Designing an antibody Fv against ribosomal protein bS6

This site on small ribosomal subunit protein bS6 from Hydrogenovibrio crunogenus mixes exposed hydrophobic side chains with acidic and basic ones, spread over a sheet, its loops and nearby helices. A binder has to cover the greasy surface without burying polar groups that have no partner. All structures and binding effects described here are computed estimates, and none has been tested experimentally.

Target: MRHYEVVFLVHPDQSEQVPAMIERYRGLIEENGGAIHRLEDWGRRQLAYLINKVHKAHYILMNIECDQETLKELENLFYYNDAVLRDMFIKRNEAVTEPSVMASQKEDKRRGDK

Starting design: VH: QVQLQESGPGLVKPSETLSLTCTVSGFSIKNYLVHWVRQAPGKGLEWLGVIDGKGVASYNTPFTSRLTISVDTSKNQFSLKLSSVTAADTAVYYCAREDFMANDHWGQGTLVTVSS VL: EIVLTQSPDFQSVTPKEKVTITCRASQSIEFFLHWYQQKPDQSPKLLIKHVYFLESGIPSRFSGSGSGTDFTLTINSLEAEDAATYYCQQVKQAPLTFGQGTKLEIK

In silico complex, binder last:
Amino acid sequence: MRHYEVVFLVHPDQSEQVPAMIERYRGLIEENGGAIHRLEDWGRRQLAYLINKVHKAHYILMNIECDQETLKELENLFYYNDAVLRDMFIKRNEAVTEPSVMASQKEDKRRGDK
Amino acid sequence: QVQLQESGPGLVKPSETLSLTCTVSGFSIKNYLVHWVRQAPGKGLEWLGVIDGKGVASYNTPFTSRLTISVDTSKNQFSLKLSSVTAADTAVYYCAREDFMANDHWGQGTLVTVSS
Amino acid sequence: EIVLTQSPDFQSVTPKEKVTITCRASQSIEFFLHWYQQKPDQSPKLLIKHVYFLESGIPSRFSGSGSGTDFTLTINSLEAEDAATYYCQQVKQAPLTFGQGTKLEIK
């Protein structure tokens, strides 16, 4: 089992699918003996340039613990899902459970974005 | 092995068009973006633009009238054309793959000198 | 356009020292900042993406911190091979911009 930090971008028109996508990924990870140690929904955010002709994407952060086969299958699920615009996997040395800096900035910005 | 390689003429005359090609291998161009970045001798890095494998490009604003970035998927090639060049366009030109908004692989760069 | 100002422009450093390079943005860029290393006559090399995340293959002596407008690249126990120019880059909004660079040389 290894620790990974995962950030993925969902097409803004598919934001309502995010809860189901997360539950699918949770199922895959947990049924193979893994765990999700942190999960954050960063919401829709403006992109600096077009990605697949959209200017916004729905950002999701996950910190997971899984084996190599589970990681490969998760990568394949992202690759073949047209709603996933981009994904990033970073190996970590340990589980990460503390809120990200984006969770803190999201709190500060909620008052301004209303 | 991910590789990007810039190629093109090293010398271009003022007012003419600078044309460069970036040939890529080791990744599928449908899944990644490619950026063009230049660096004048002894200076910092300047972003020129970005393109996806479907040919959708975005440009740095001062270059929108002179710059065209394109892709030929059958050849795994990205191209840059910069028209009406001046000495200020003398630079090392890089193409770089982007993964999740970060340029994780760069070509070795090619120097283009604009001189009469 | 978002301007990134690095400090210092140049620093002469001794091996095994801790080195700190700062990058300040003219407006908030949240976490949308990367660090690159460029050695003489080489292409830039990605070190750290999104402020904190070490790129694969980069030594653990490199770390990043900050948010909003103030960011720091730290080299904990400098090695001779770390002599290079370091650039921050913002990717919050177009045009994408780089800092002016910080050159590190070995004493």

Binder residues are marked HC (heavy chain) or LC (light chain), and unmarked residues belong to the target. Numbering is sequential along each chain. Each variant is built on the working design, the best so far, which is initially the starting design.

LC F31Y/K49I/A94V alters LC Phe31, which rests against Trp42 and Met102, framework LC Lys49, which lies on Met88 and Ile90, and LC Ala94, which grazes Ala48. The predicted effect on binding is strongly negative. No reliable complex emerges, so the contacts cannot show which mutation is responsible.

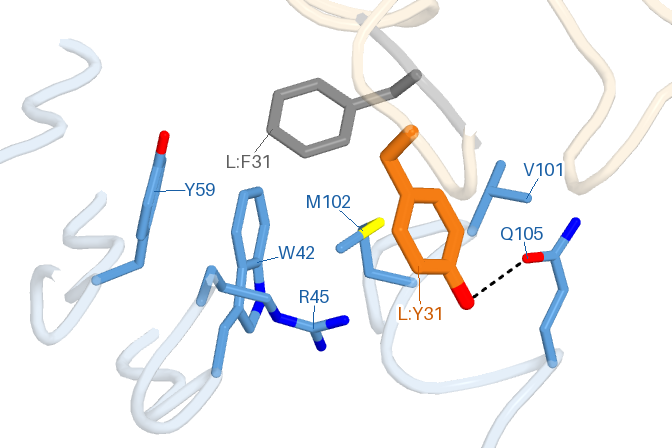
LC F31Y is shown near Trp42 and Met102, with the old side chain gray, the new one orange and target residues blue. Dashes in these pictures mark polar contacts in a single prediction; the text follows the consensus of the predictions, so the two can differ.

HC F100Y comes with LC Q93V. HC Phe100, in CDR-H3, covers a patch of sheet made of Val7, Leu9, Tyr59, Arg86, Asp87 and Met88, while LC Gln93 brushes Ala48. Our model suggests that the pair severely hinders recognition of the target. The binder's placement becomes uncertain. A hydroxyl may be costly to bury on this largely nonpolar patch, though its effect is not isolated.

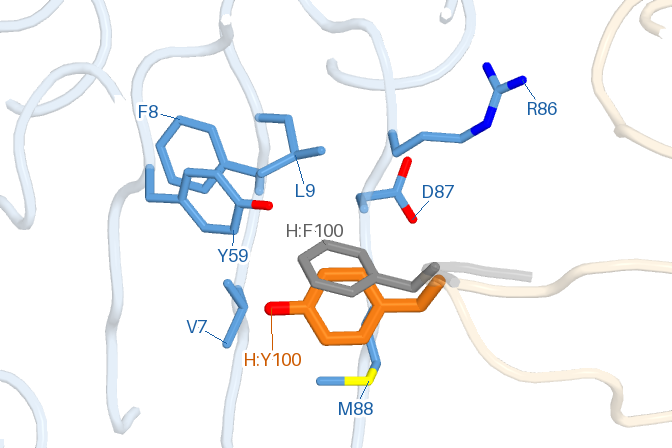
HC F100Y is overlaid on the earlier pose, with Val7, Leu9 and Met88.

HC D52R reverses the charge of a CDR-H2 residue that has no consistent target contact. Against the working design, the variant loses heavily on predicted affinity and has no dependable binding mode. Lost contacts cannot explain this. The arginine might repel nearby Arg86 or disturb the shape of its own loop.

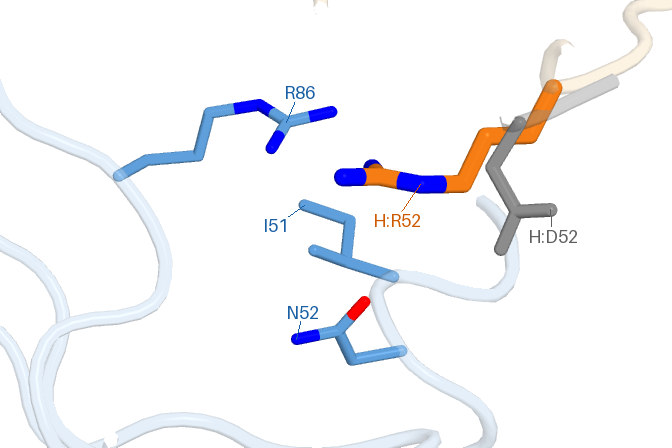
HC D52R is shown with Ile51, Asn52 and Arg86.

HC S58V/F100L with LC K92L replaces the ring on the sheet and two peripheral residues: HC Ser58, which skims Tyr49 and Leu50, and LC Lys92, which skims Ala48. With these mutations, the target is expected to find the binder a far looser partner. The modelled complex is unreliable, but leucine plausibly covers less of the patch than a flat ring does.

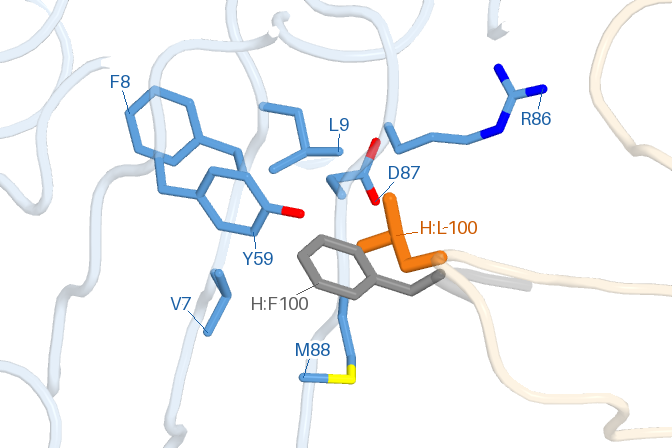
HC F100L is overlaid on the earlier pose, with Val7, Leu9 and Met88.

HC D52T with LC E30T removes two acids. HC Asp52 has no stable partner on the target, whereas LC Glu30 in CDR-L1 forms a salt bridge with Arg45 and touches Met102. The computed effect on binding is strongly negative, and the docking is unresolved. Losing the salt bridge is a likely cost, although the HC mutation may also matter.

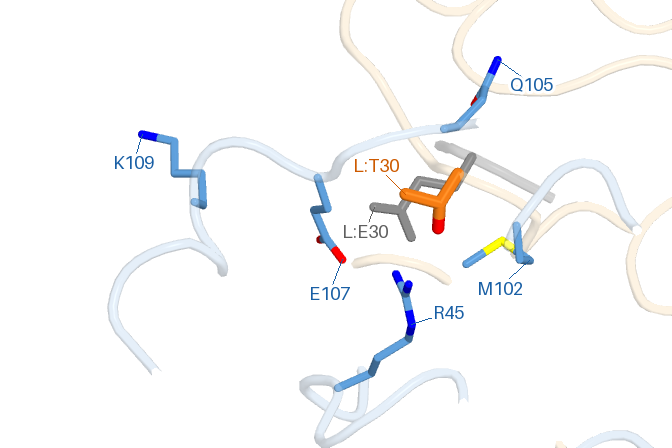
LC E30T is shown with Arg45, Met102 and Lys109.

LC E30H/Q93Y exchanges the same bridging glutamate for histidine and puts a ring where LC Gln93 brushes Ala48. Our model suggests that this hinders recognition. The new contacts are uncertain, but a mostly neutral histidine would probably be a poorer partner for Arg45.

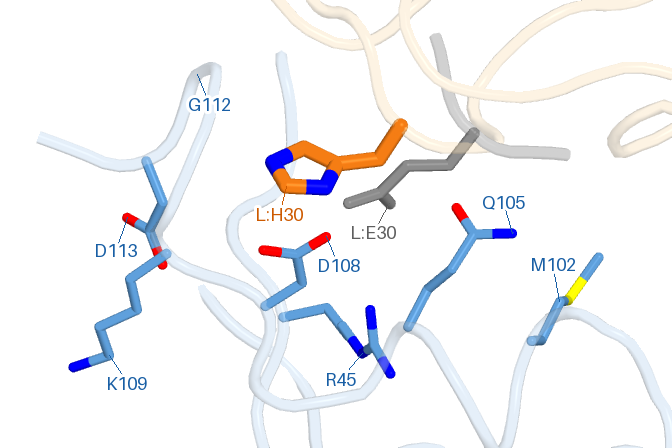
LC E30H is shown with Arg45, Met102 and Gln105.

HC N31R lengthens a CDR-H1 residue that only just reaches Arg86. Against the working design, the variant wins on predicted affinity. HC Arg31 forms a salt bridge with Asp87, suggesting that its length and positive charge engage an acid that asparagine left unused. The mutation enters the working design.

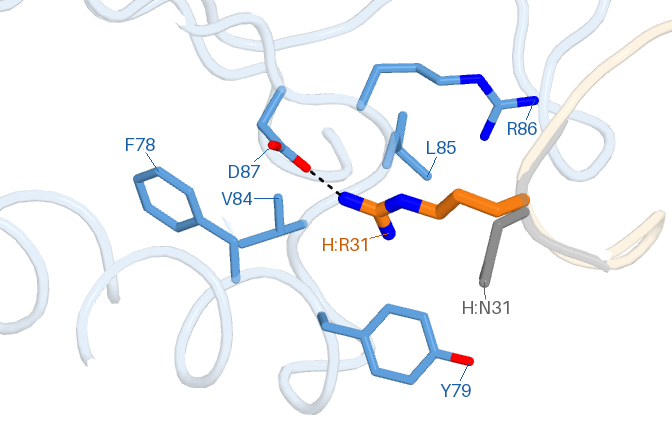
HC N31R is shown with Phe78, Arg86 and Asp87.

HC R31N/S58Y with LC K92Y returns the arginine that pairs with Asp87 to asparagine. It also puts tyrosines in place of HC Ser58, at the edge of Tyr49 and Leu50, and LC Lys92, beside Ala48. The target is predicted to find this binder a much looser partner. No clear pose results. Giving up the salt bridge probably contributes, but the tyrosines may add costs of their own.

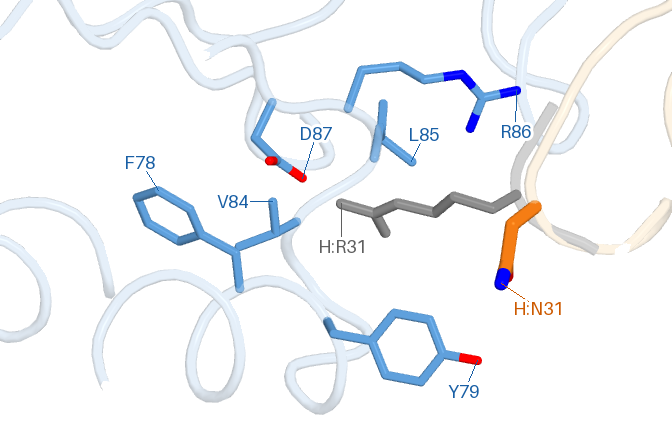
HC R31N is overlaid on the earlier pose, with Arg86 and Asp87.

HC S58Y with LC F32K changes the serine skimming Tyr49 and Leu50 and a CDR-L1 ring in light contact with Arg45 and Tyr59. The modelled effect on binding is strongly negative. HC Tyr58 lies against Tyr49 and Leu50 and hydrogen-bonds to the Leu50 backbone, while LC Lys32 bonds to the Gln46 backbone. However, HC Val56 leaves Leu50 and Lys53, and Tyr59 trades HC Met101 for HC Phe100. Those shifts, or a positive charge near Arg45, may outweigh the new bonds.

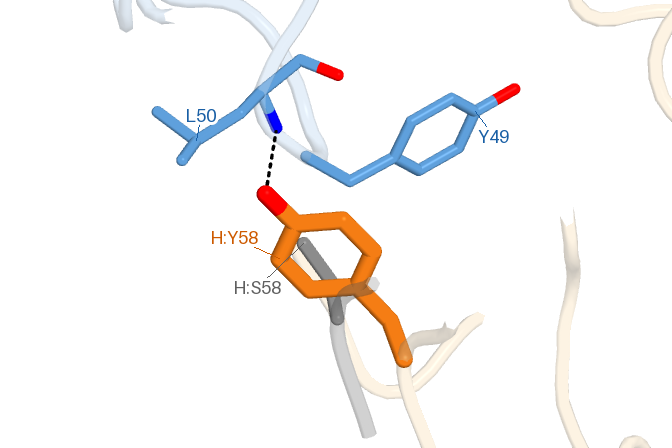
HC S58Y is shown with Tyr49 and Leu50.

LC A94L enlarges the CDR-L3 residue that grazes Ala48. Our model suggests that it hinders recognition. LC Leu94 reaches Tyr49 and LC Phe31 gains Tyr59, but LC Glu30 loses Met102 and LC His50 loses Met88. The extra bulk seems to nudge the light chain out of position.

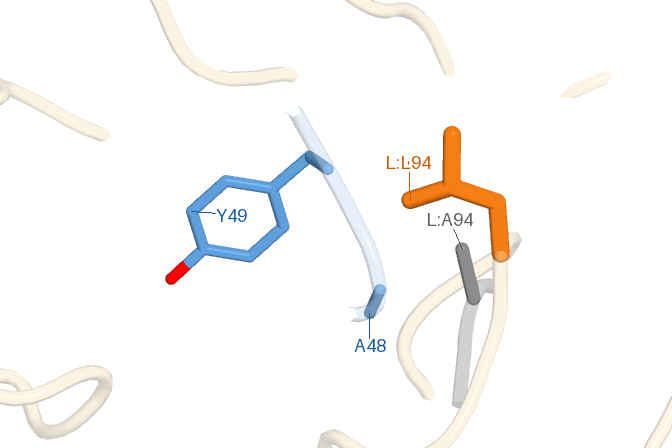
LC A94L is shown with Ala48 and Tyr49.

HC V50A/F100I trims HC Val50, which flanks Tyr49, and puts a branched aliphatic side chain in place of the ring over Val7, Leu9 and Met88. Against the working design, the variant loses by a wide margin on computed affinity. It has no well-defined pose, perhaps because packing deteriorates at both places together.

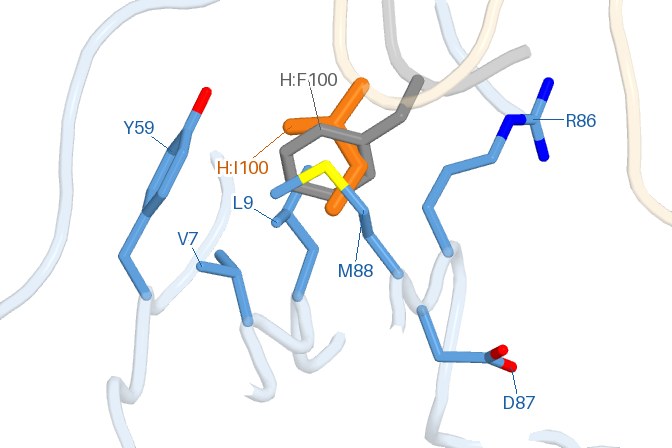
HC F100I is shown with Val7, Leu9 and Met88.

HC H35I/E98W alters two neighbours of Tyr49: HC His35 rests against it, and HC Glu98 both touches and hydrogen-bonds to it. If these mutations are engineered in, the target is expected to find the binder a far looser partner. The geometry is unresolved, but the pair probably deprives the tyrosine of a polar partner and crowds its pocket.

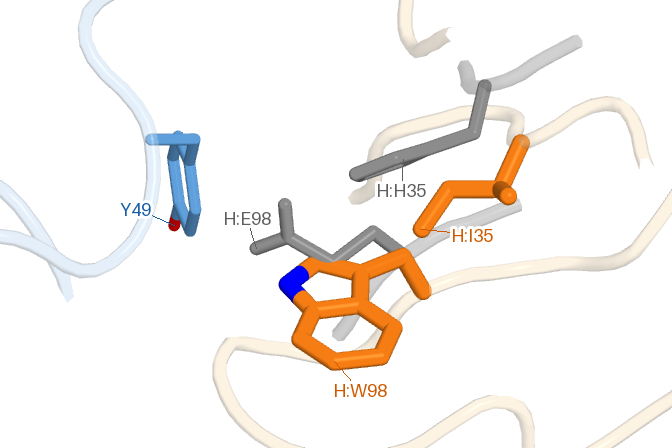
HC H35I/E98W is shown with Tyr49.

HC L33N/S58R changes HC Leu33, another wall of the Tyr49 pocket, and the serine bordering Tyr49 and Leu50. The predicted effect on binding is strongly negative. HC Asn33 makes only glancing contact with Tyr49, Leu50, Ile51 and Arg86, while HC Arg58 hydrogen-bonds to the Ala48 backbone. Weaker hydrophobic packing is a likely cause, though the arginine may also be unsuitable.

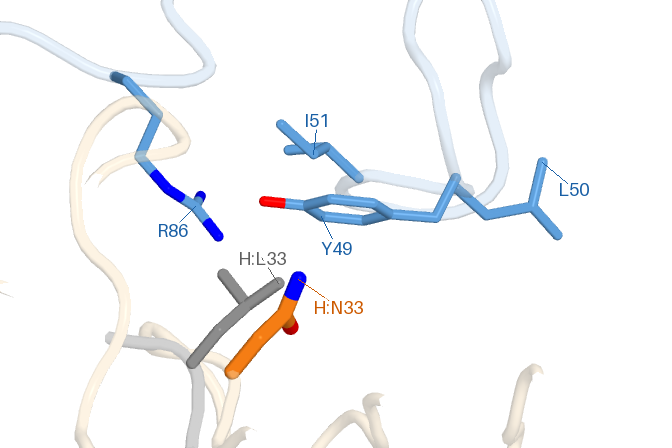
HC L33N is shown with Tyr49, Leu50 and Ile51.

LC L96K replaces the CDR-L3 leucine that lies against Tyr49. Our model suggests that it severely hinders recognition, leaving no trustworthy pose. The likely reason is that a charged amine is expensive to bury in this pocket.

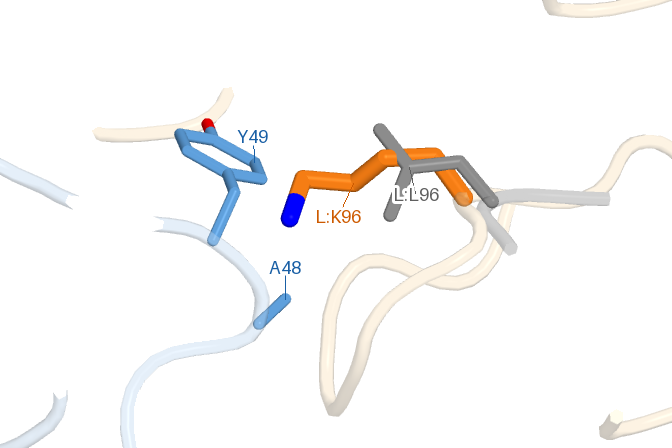
LC L96K is overlaid on the earlier pose, with Ala48 and Tyr49.

HC S58E with LC F31M puts an acid where serine skims Tyr49 and Leu50, and a flexible side chain where phenylalanine meets Trp42 and Met102. Against the working design, the variant wins on predicted affinity. HC Glu58 lies along Tyr49 and Leu50 and hydrogen-bonds to the Leu50 backbone and His55, as HC Val56 releases Leu50. LC Met31 keeps Met102 but not Trp42. Glutamate's reach and ability to accept hydrogen bonds may explain the gain, though neither mutation is tested alone. Both are carried forward.

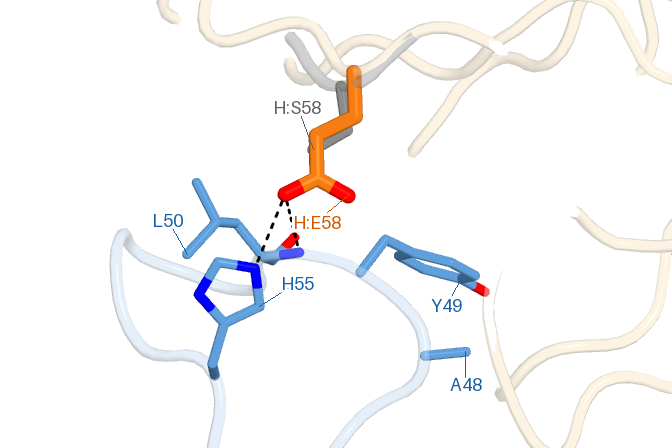
HC S58E is shown with Tyr49, Leu50 and His55.

HC I29R/L33M comes with LC K92F. HC Ile29 has no regular target contact, HC Leu33 lines the Tyr49 pocket, and LC Lys92 now sits near the like charges of Arg45 and Lys109. The target is predicted to find this variant a tighter partner. HC Met33 keeps Tyr49, LC Phe92 brushes Arg45 and Ala48, and HC Arg29 makes no lasting contact. HC Arg31 gains packing against Val84 and hydrogen bonds to the Phe78 and Val84 backbones, while HC Glu58 loses its bond to His55. Relief of charge repulsion and a resettled CDR-H1 are both plausible causes. All three mutations are kept.

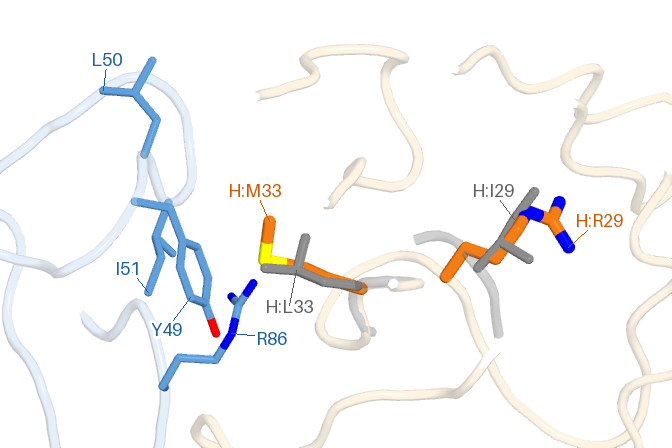
HC I29R/L33M is shown with Tyr49, Ile51 and Arg86.

The best design overall carries HC I29R/N31R/L33M/S58E and LC F31M/K92F. It is predicted to bind far better than the starting design, and its interface is modelled with confidence.

Final design: VH: QVQLQESGPGLVKPSETLSLTCTVSGFSRKRYMVHWVRQAPGKGLEWLGVIDGKGVAEYNTPFTSRLTISVDTSKNQFSLKLSSVTAADTAVYYCAREDFMANDHWGQGTLVTVSS VL: EIVLTQSPDFQSVTPKEKVTITCRASQSIEMFLHWYQQKPDQSPKLLIKHVYFLESGIPSRFSGSGSGTDFTLTINSLEAEDAATYYCQQVFQAPLTFGQGTKLEIK

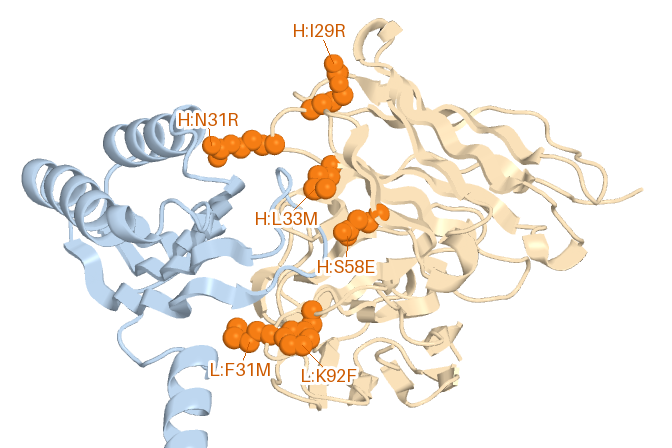
The final complex is shown with the target pale blue, the binder pale orange and side chains that differ from the start as orange spheres.

The predictions favor a binder that encloses Tyr49 and covers the hydrophobic sheet. Around Tyr49, that means nonpolar side chains at HC 33, HC 50 and LC 96, with HC His35 alongside and HC Glu98 as a hydrogen-bond partner. Over Val7, Leu9 and Met88, it means phenylalanine at HC 100. Tyrosine, leucine and isoleucine all fare poorly there, though always in company with other mutations.

At the rim, the predictions favor arginine at HC 31 for Asp87 and the nearby backbone, glutamate at LC 30 for Arg45, and probably glutamate at HC 58 for the Leu50 backbone. They argue against positive charge at HC 52 and LC 96, and more tentatively at LC 32 and LC 92 near Arg45. They also favor keeping LC 94 small, since added bulk there gains contacts at the expense of established ones.